# Reading an antibody interface with an AlpA-family regulator

The target, an AlpA-family transcriptional regulator from Lentibacter algarum: MSKITYIALDKVLNRVDGSKSTIYAKMGEGLFPSSIKIGDRRVVWIEHEIDAMTRAYLSCPSQEELKAIVKTLETKRLEVEVSDVR

The starting antibody Fv, numbered sequentially along each chain: VH: QVQLQESGPGLVAPSQSLSITCTVSGFSLSSRSVNWVRQPPGKGLEWLGMIRSSGTTTYNSALKSRLSISKDNSKSQVFLKMNSLHTDDTARYYCARLHISFMDYWGQGTTLTVSS VL: DIVLTQSPASLSASVGETVTITCRASGNVLIFLAWYQQKQGKSPQLLVYYAFMLADGVPSRFSGSGSGTQYSLKINSLQPEDFGSYYCQHNLILPWTFGGGTKLEIK

Predicted structure:
Amino acid sequence: MSKITYIALDKVLNRVDGSKSTIYAKMGEGLFPSSIKIGDRRVVWIEHEIDAMTRAYLSCPSQEELKAIVKTLETKRLEVEVSDVR
Amino acid sequence: QVQLQESGPGLVAPSQSLSITCTVSGFSLSSRSVNWVRQPPGKGLEWLGMIRSSGTTTYNSALKSRLSISKDNSKSQVFLKMNSLHTDDTARYYCARLHISFMDYWGQGTTLTVSS
Amino acid sequence: DIVLTQSPASLSASVGETVTITCRASGNVLIFLAWYQQKQGKSPQLLVYYAFMLADGVPSRFSGSGSGTQYSLKINSLQPEDFGSYYCQHNLILPWTFGGGTKLEIK
């Protein structure tokens, strides 16, 4: 039904080829999309955002461009999140 | 599954108003945004605007003064109104569902001819 | 508003050829660019999103590339069903705009 899929950290690490500590450091710097907390137990990422990041890396973006891409992906969540609530 | 269907008057005189209805199925207007796009005969696509699940709207800058988009969630209908029609408004009008900021499902479109 | 300029405006090619269509943006669209295919008499269909990602059911002979202000759609080994019009569209910031289109015709 929905084309929006959530994935856990292990699947994120398989796709972006990094460590947990690297991903969390990048999130803190605005260089990687923030995780989403589901309830009190689960932290997930949006699959299409992770795929967008893997493709963006291929264009050798500057750090400024990466931050802009991440900010844009996160802003679009607010639009999708508002659309999906009801 | 997901479907969108446009219906409109077909032929309208200049200076009159257009009203086109987009009827959707397979998804809820309370959870998805819908776009309007038009295509003049033999020409390219022009984004007209959208209505979000919340009911807020955004319009093409050049047409904003003449456009109004609204919806009825319970009837699964989105409405496009355009005032002060010109012959240049002759086009095929599409509605399309927004998914991840892209238009993944389109209606077949309905043709509007503006002619005296 | 961001203006998208497609080139070429029209293109003739034979089945089996490889073609490339380009889209230049007046401002950086940061990979937030889509490609749509429109066969004659039909509605547009999403082909590529995030500049690179193929929509569901799109053959692998299609590929998108680019970043910043320069983007391309490449079609390897053209098939008869690939003839039609192609449009780029950005969705970085509102309002969204389409490119002028590229008509791909059989030679």
């Amino acid at each position: 039904m929905s084309k929006i899929t959530y994935i856990a950290l292990d699947k994120v690490l398989n796709r972006v080829d990094g460590s947990k500590s690297t991903i969390y450091a990048k999130m803190g710097e605005g260089l990687f999309p923030s995780s989403i907390k589901i309830g009190d137990r689960r932290v997930v990422w949006i699959e299409h955002e992770i795929d967008a990041m893997t493709r963006a890396y291929l264009s050798c973006p500057s750090q400024e461009e990466l931050k802009a891409i991440v900010k844009t992906l996160e802003t679009k969540r607010l639009e999708v999140e508002v659309s999906d609530v009801r | 599954q997901v479907q969108l269907q446009e219906s409109g008057p077909g032929l309208v005189a200049p200076s009159q108003s257009l009203s086109i209805t987009c009827t959707v199925s397979g998804f809820s207007l309370s959870s998805r945004s819908v776009n309007w796009v038009r295509q003049p005969p033999g020409k390219g696509l022009e984004w007209l605007g959208m209505i979000r699940s919340s009911g807020t709207t955004t319009y093409n800058s050049a047409l904003k003064s003449r456009l109004s988009i609204s919806k009825d969630n319970s009837k699964s209908q989105v409405f496009l109104k355009m005032n002060s029609l010109h012959t240049d408004d002759t086009a095929r009008y599409y509605c399309a569902r927004l998914h991840i900021s892209f238009m993944d499902y389109w209606g077949q479109g309905t043709t509007l001819t503006v002619s005296s | 508003d961001i203006v998208l300029t497609q080139s070429p405006a029209s293109l003739s090619a034979s089945v089996g050829e490889t073609v490339t269509i380009t889209c230049r943006a007046s401002g950086n669209v940061l990979i937030f660019l889509a490609w749509y295919q429109q066969k004659q008499g039909k509605s547009p269909q999403l082909l590529v999103y995030y500049a690179f990602m193929l929509a569901d059911g799109v053959p692998s002979r299609f590929s998108g590339s680019g970043s910043g202000t320069q983007y391309s759609l490449k079609i390897n080994s053209l098939q008869p069903e690939d003839f039609g019009s192609y449009y780029c569209q950005h969705n970085l910031i509102l309002p969204w705009t389409f490119g002028g289109g590229t008509k791909l015709e059989i030679k």

The site is mostly helical. The light chain covers target residues from His48 to Arg55 and from Glu65 to Lys76, while heavy-chain CDR-H3 reaches His48, Lys76 and the N-terminal loop at Lys3 and Ile4.

All structures and outcomes here are computed predictions, not measurements. Each design is compared with the baseline, the best design so far, and its changes carry forward only if it improves on it.

## Design 1

True or false: heavy-chain S31T strengthens binding to the target.

Result: False; predicted binding is essentially unchanged. In CDR-H1, Ser31 grazes target Ser83, and threonine only brushes Glu79 and Val80. An extra methyl group seems to matter little at this edge.

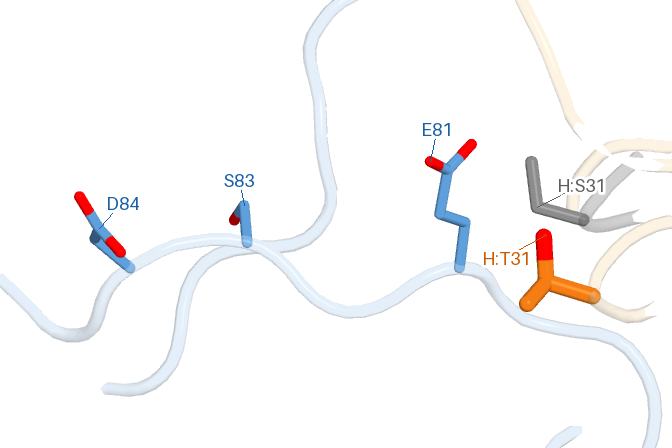
Heavy-chain S31T, with the old side chain gray, the new one orange, and target Glu81, Ser83 and Asp84 blue. The close-ups each come from a single predicted structure, whose polar contacts are dashed; the text counts only contacts that most of the models share.

## Design 2

Is the effect of light-chain L30E on affinity positive, negative, or null?

Result: Strongly negative, by prediction. Leu30 in CDR-L1 packs against target Glu65 and Ala68, while the variant has no reliable placement. Glutamate probably sacrifices hydrophobic packing and repels Glu65.

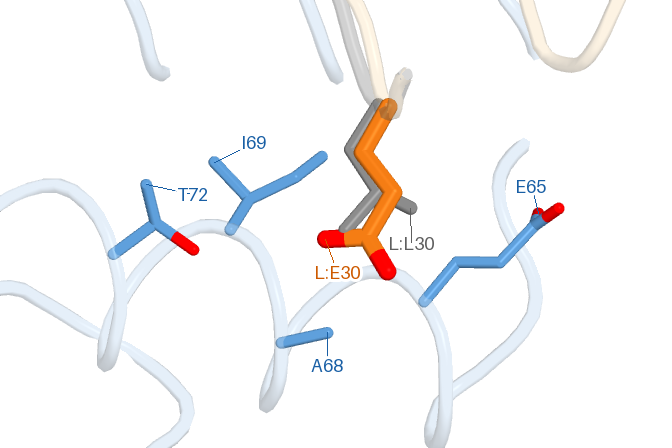
Light-chain L30E overlaid on the earlier pose, with target Glu65, Ala68, Ile69 and Thr72.

## Design 3

Does heavy-chain I100E + light-chain F52L make the binder–target association less stable?

Result: Yes, the modelled association becomes far less stable. Ile100 in CDR-H3 rests on target His48, and Phe52 in CDR-L2 on Arg55; the variant's pose is uncertain. Burying an acid or losing the ring against arginine could each be costly.

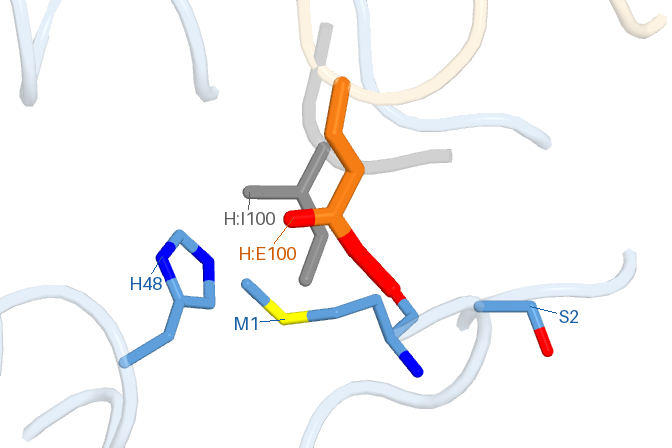
Heavy-chain I100E with target Met1, Ser2 and His48.

## Design 4

True or false: heavy-chain S30P strengthens binding.

Result: False; computed binding stays about the same. Ser30 in CDR-H1 skims target Val82 and Ser83, and proline makes no lasting contact. Elsewhere, heavy-chain His99 gains a hydrogen bond to the target's Met1 backbone and Ile100 meets Ile4, without net benefit.

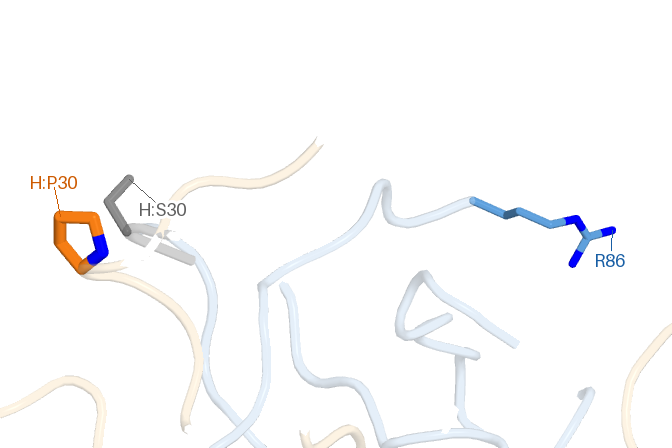
Heavy-chain S30P with target Arg86.

## Design 5

Is the effect of light-chain M53E + L92T on affinity positive, negative, or null?

Result: Negative, as modelled. Met53 in CDR-L2 lies against target Asp51 and Arg55, and Leu92 in CDR-L3 against Thr72. The variant cannot be placed with confidence. Glutamate may repel Asp51, and threonine offers less nonpolar surface, but their effects cannot be separated.

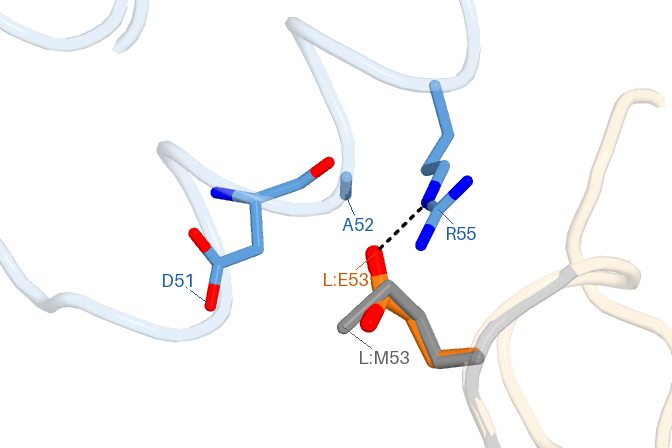
Light-chain M53E with target Asp51, Ala52 and Arg55.

## Design 6

Does heavy-chain R32K make the association less stable?

Result: No, predicted stability is about the same. Arg32 in CDR-H1 lightly touches target Ser2 and Asp84, whereas lysine packs on Glu81. Both keep a positive charge beside the acidic tail, which may make them interchangeable.

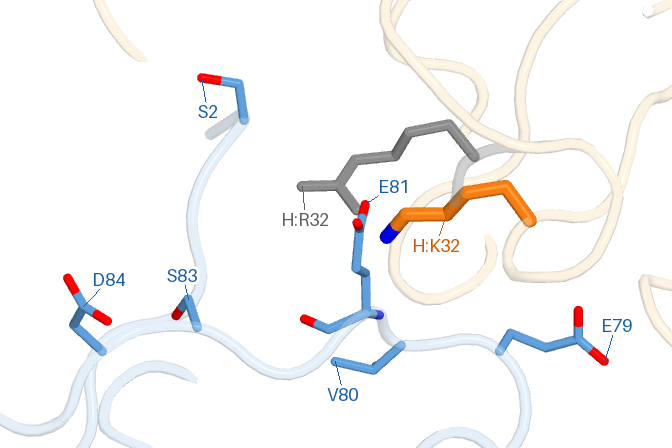
Heavy-chain R32K with target Ser2, Glu79, Glu81 and Asp84.

## Design 7

True or false: light-chain F32R strengthens binding.

Result: False; binding is predicted to get much weaker. Phe32 in CDR-L1 covers target Ile69, Thr72, Leu73 and Lys76, and no dependable pose emerges with arginine. A positive charge likely suits neither this largely hydrophobic helix face nor the neighboring lysine.

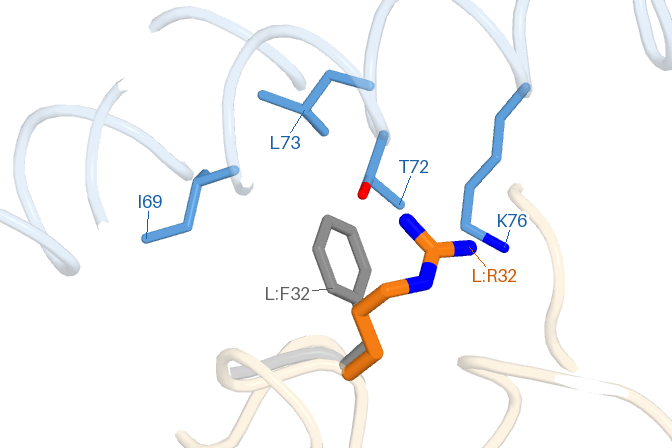
Light-chain F32R overlaid on the earlier pose, with target Ile69, Thr72, Leu73 and Lys76.

## Design 8

Is the effect of heavy-chain I100K on affinity positive, negative, or null?

Result: Negative, by prediction. Isoleucine packs on target His48, while lysine leaves the binding geometry unresolved. Together with design 3, this suggests a preference for a nonpolar side chain, although only lysine is tested alone.

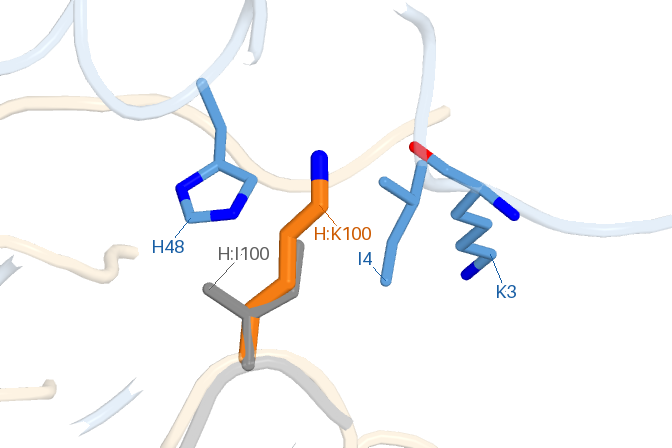
Heavy-chain I100K overlaid on the earlier pose, with target Lys3, Ile4 and His48.

## Design 9

Does heavy-chain H99F make the association less stable?

Result: No, the computed association becomes more stable. His99 in CDR-H3 contacts target Lys3 and Ile4; phenylalanine extends this packing to Met1 and Ser2. Light-chain Ile31 also meets target Ala56. A more hydrophobic side chain plausibly fits the N-terminal loop better. H99F joins the baseline.

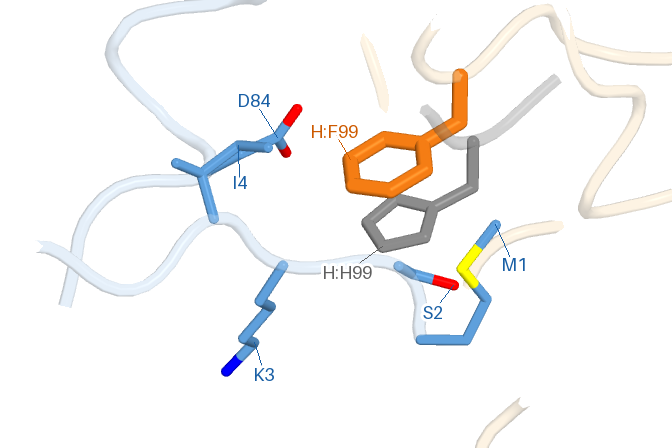
Heavy-chain H99F with target Met1 through Ile4 and Asp84.

## Design 10

True or false: heavy-chain D104E strengthens binding.

Result: False; modelled binding is essentially unchanged. Asp104 in CDR-H3 hydrogen-bonds to target Ser2. The longer glutamate instead packs on Met1 and bonds to its backbone, while heavy-chain Leu98 loses contact with target Glu79. The trade appears even.

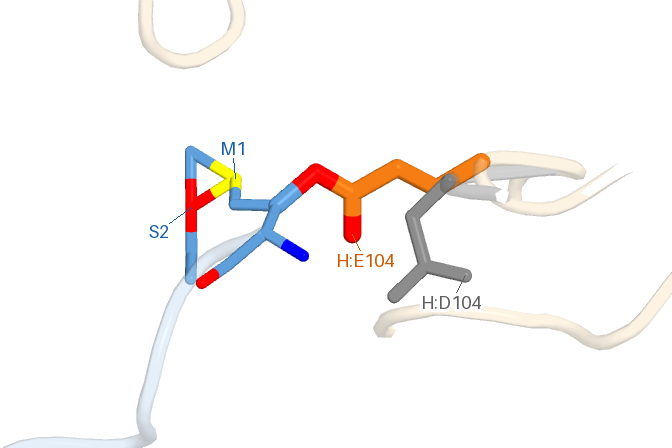
Heavy-chain D104E with target Met1 and Ser2.

## Design 11

Is the effect of light-chain N91D on affinity positive, negative, or null?

Result: Positive, as predicted. Asn91 in CDR-L3 hydrogen-bonds through its backbone to target Lys76. Aspartate keeps that bond and adds a salt bridge to the same lysine. Gaining a complementary charge with almost no change of shape likely explains the improvement. N91D is carried forward.

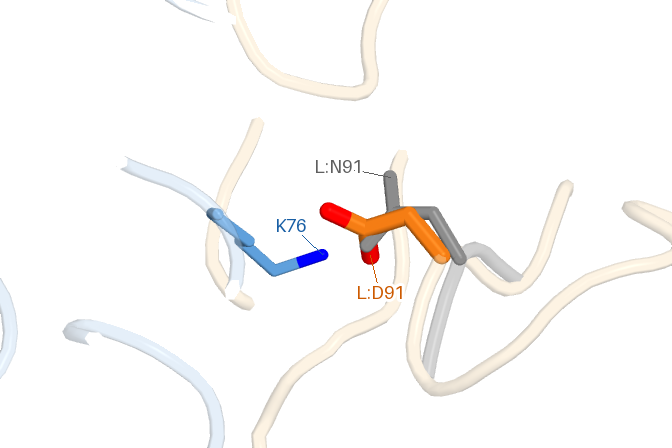
Light-chain N91D with target Lys76.

## Design 12

Does heavy-chain S33N make the association less stable?

Result: No, computed stability is about the same. Ser33 in CDR-H1 only grazes target Glu79, whereas asparagine hydrogen-bonds to its side chain and backbone. These bonds may merely replace ones with water.

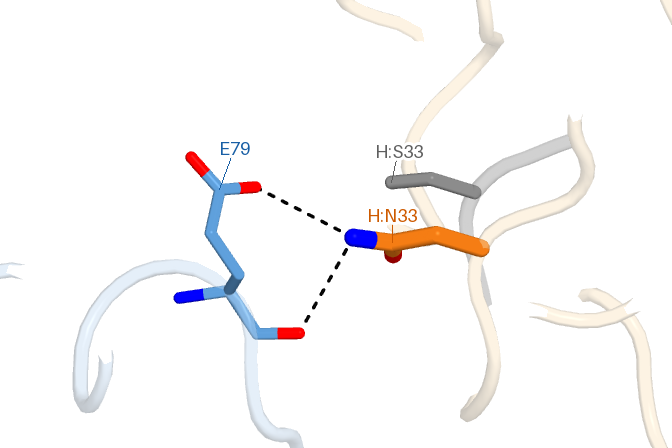
Heavy-chain S33N with target Glu79.

## Design 13

True or false: heavy-chain F99H + light-chain I31L strengthens binding.

Result: False; predicted binding gets weaker. Histidine keeps phenylalanine's contacts with target Ser2 and Lys3 but loses Ile4. In CDR-L1, Ile31 touches target Ala52, Ala56 and Ile69, while leucine shifts to Arg55 and Ala56. Heavy-chain Arg52 also loses its salt bridge to target Glu79, and Asp104 its hydrogen bond to Ser2. Design 9 implicates the histidine; leucine's share is unknown.

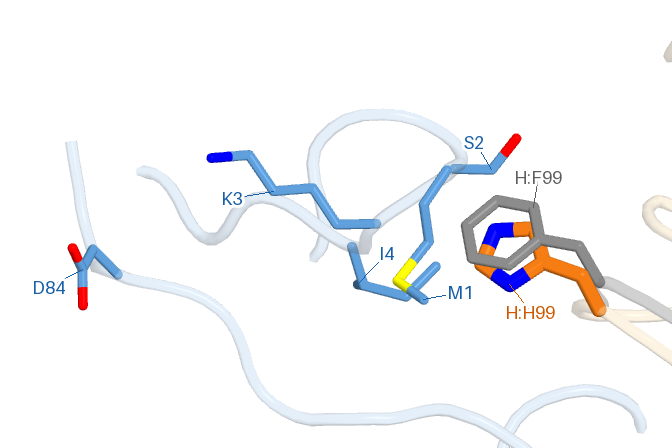
Heavy-chain F99H with target Met1 through Ile4 and Asp84.

## Design 14

Is the effect of heavy-chain S101Q on affinity positive, negative, or null?

Result: Negative, as computed. Ser101 in CDR-H3 packs against target Lys76 and hydrogen-bonds to it; glutamine keeps only the packing. Lys76 also loses its contact with heavy-chain Ile100 and its salt bridge to light-chain Asp91. The longer side chain probably disturbs this whole network.

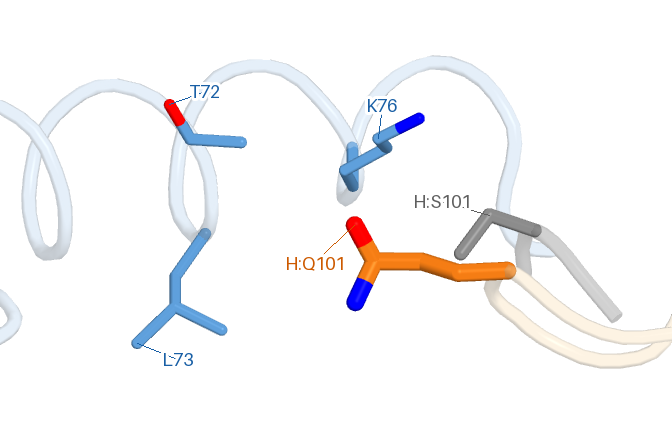
Heavy-chain S101Q with target Thr72, Leu73 and Lys76.

## Design 15

Does heavy-chain F99I make the association less stable?

Result: No, modelled stability is about the same. Isoleucine retains packing on target Lys3 and Ile4 but gives up Ser2. Heavy-chain Ile100 gains contact with target Met1, while Asp104 loses its bond to Ser2. Since isoleucine matches phenylalanine and histidine falls short, hydrophobicity seems to matter more than a ring.

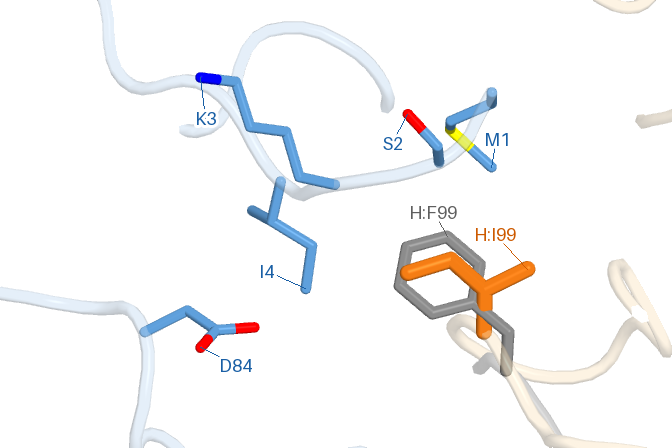
Heavy-chain F99I with target Met1 through Ile4 and Asp84.

## Design 16

True or false: light-chain M53L + I93E strengthens binding.

Result: True, predicted binding improves. Met53 now touches only target Asp51, whereas leucine packs on His48, Asp51 and Ala52. Position 93 in CDR-L3 makes no persistent contact before or after.

Light-chain Tyr49 gains packing on target His48 and Phe52 on Ala56, and heavy-chain Phe99 reaches Asp84. Target His48 loses its contact with heavy-chain Ile100 and its hydrogen bond to light-chain Tyr50. Leucine's fit is a plausible cause, but neither change is tested alone. Both enter the baseline.

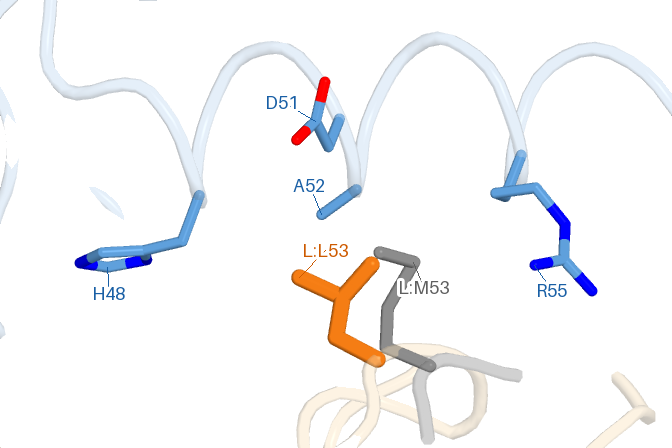
Light-chain M53L with target His48, Asp51, Ala52 and Arg55.

## Design 17

Is the effect of heavy-chain R32E on affinity positive, negative, or null?

Result: Negative, by prediction. In this baseline, Arg32 packs on target Glu81 and forms a salt bridge with Asp84; glutamate holds no stable contact. Heavy-chain Ser33 loses its hydrogen bond to target Glu79 and Phe99 its packing on Asp84, although Ile100 regains His48. Given that lysine is tolerated in design 6, the acidic tail probably repels the reversed charge.

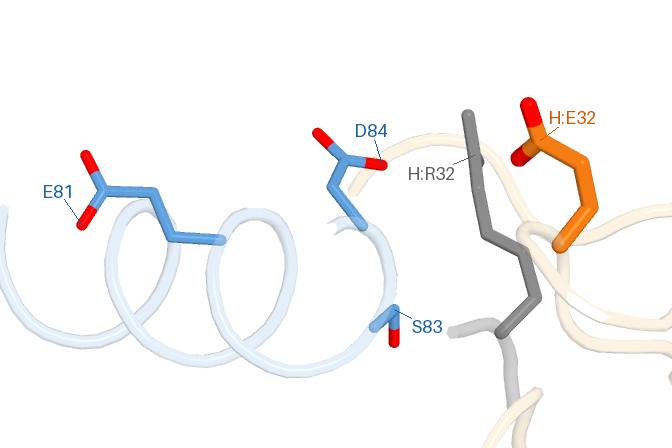
Heavy-chain R32E with target Glu81, Ser83 and Asp84.

## What this target wants

Design 16 is the best overall, combining heavy-chain H99F with light-chain M53L + N91D + I93E. Its interface is confidently modelled, and its predicted binding is far better than that of the starting antibody.

Its sequence: VH: QVQLQESGPGLVAPSQSLSITCTVSGFSLSSRSVNWVRQPPGKGLEWLGMIRSSGTTTYNSALKSRLSISKDNSKSQVFLKMNSLHTDDTARYYCARLFISFMDYWGQGTTLTVSS VL: DIVLTQSPASLSASVGETVTITCRASGNVLIFLAWYQQKQGKSPQLLVYYAFLLADGVPSRFSGSGSGTQYSLKINSLQPEDFGSYYCQHDLELPWTFGGGTKLEIK

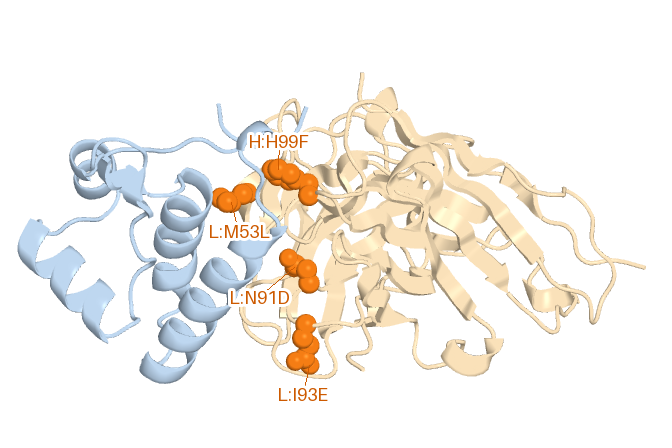
The final complex, with the target pale blue, the binder pale orange and the changed side chains as orange spheres.

The predictions favor hydrophobic cover for the target's helices: light-chain Leu30 and Phe32 on the face around Ile69, and light-chain Tyr50, Phe52 and Leu53 along His48 to Ala56, though these last positions lack individual tests. They also favor a nonpolar residue at heavy-chain 100, and phenylalanine or isoleucine at heavy-chain 99 against target Lys3 and Ile4.

Charge appears to help where it has a partner. Target Lys76 is best served by light-chain Asp91 together with the small heavy-chain Ser101, and the acidic tail by arginine or lysine at heavy-chain 32. Heavy-chain 30, 31, 33 and 104 tolerate the changes tried without gaining from them.

The predictions argue against charges at light-chain 30 and 32 or heavy-chain 100, an acid at heavy-chain 32, and a longer side chain such as glutamine at heavy-chain 101.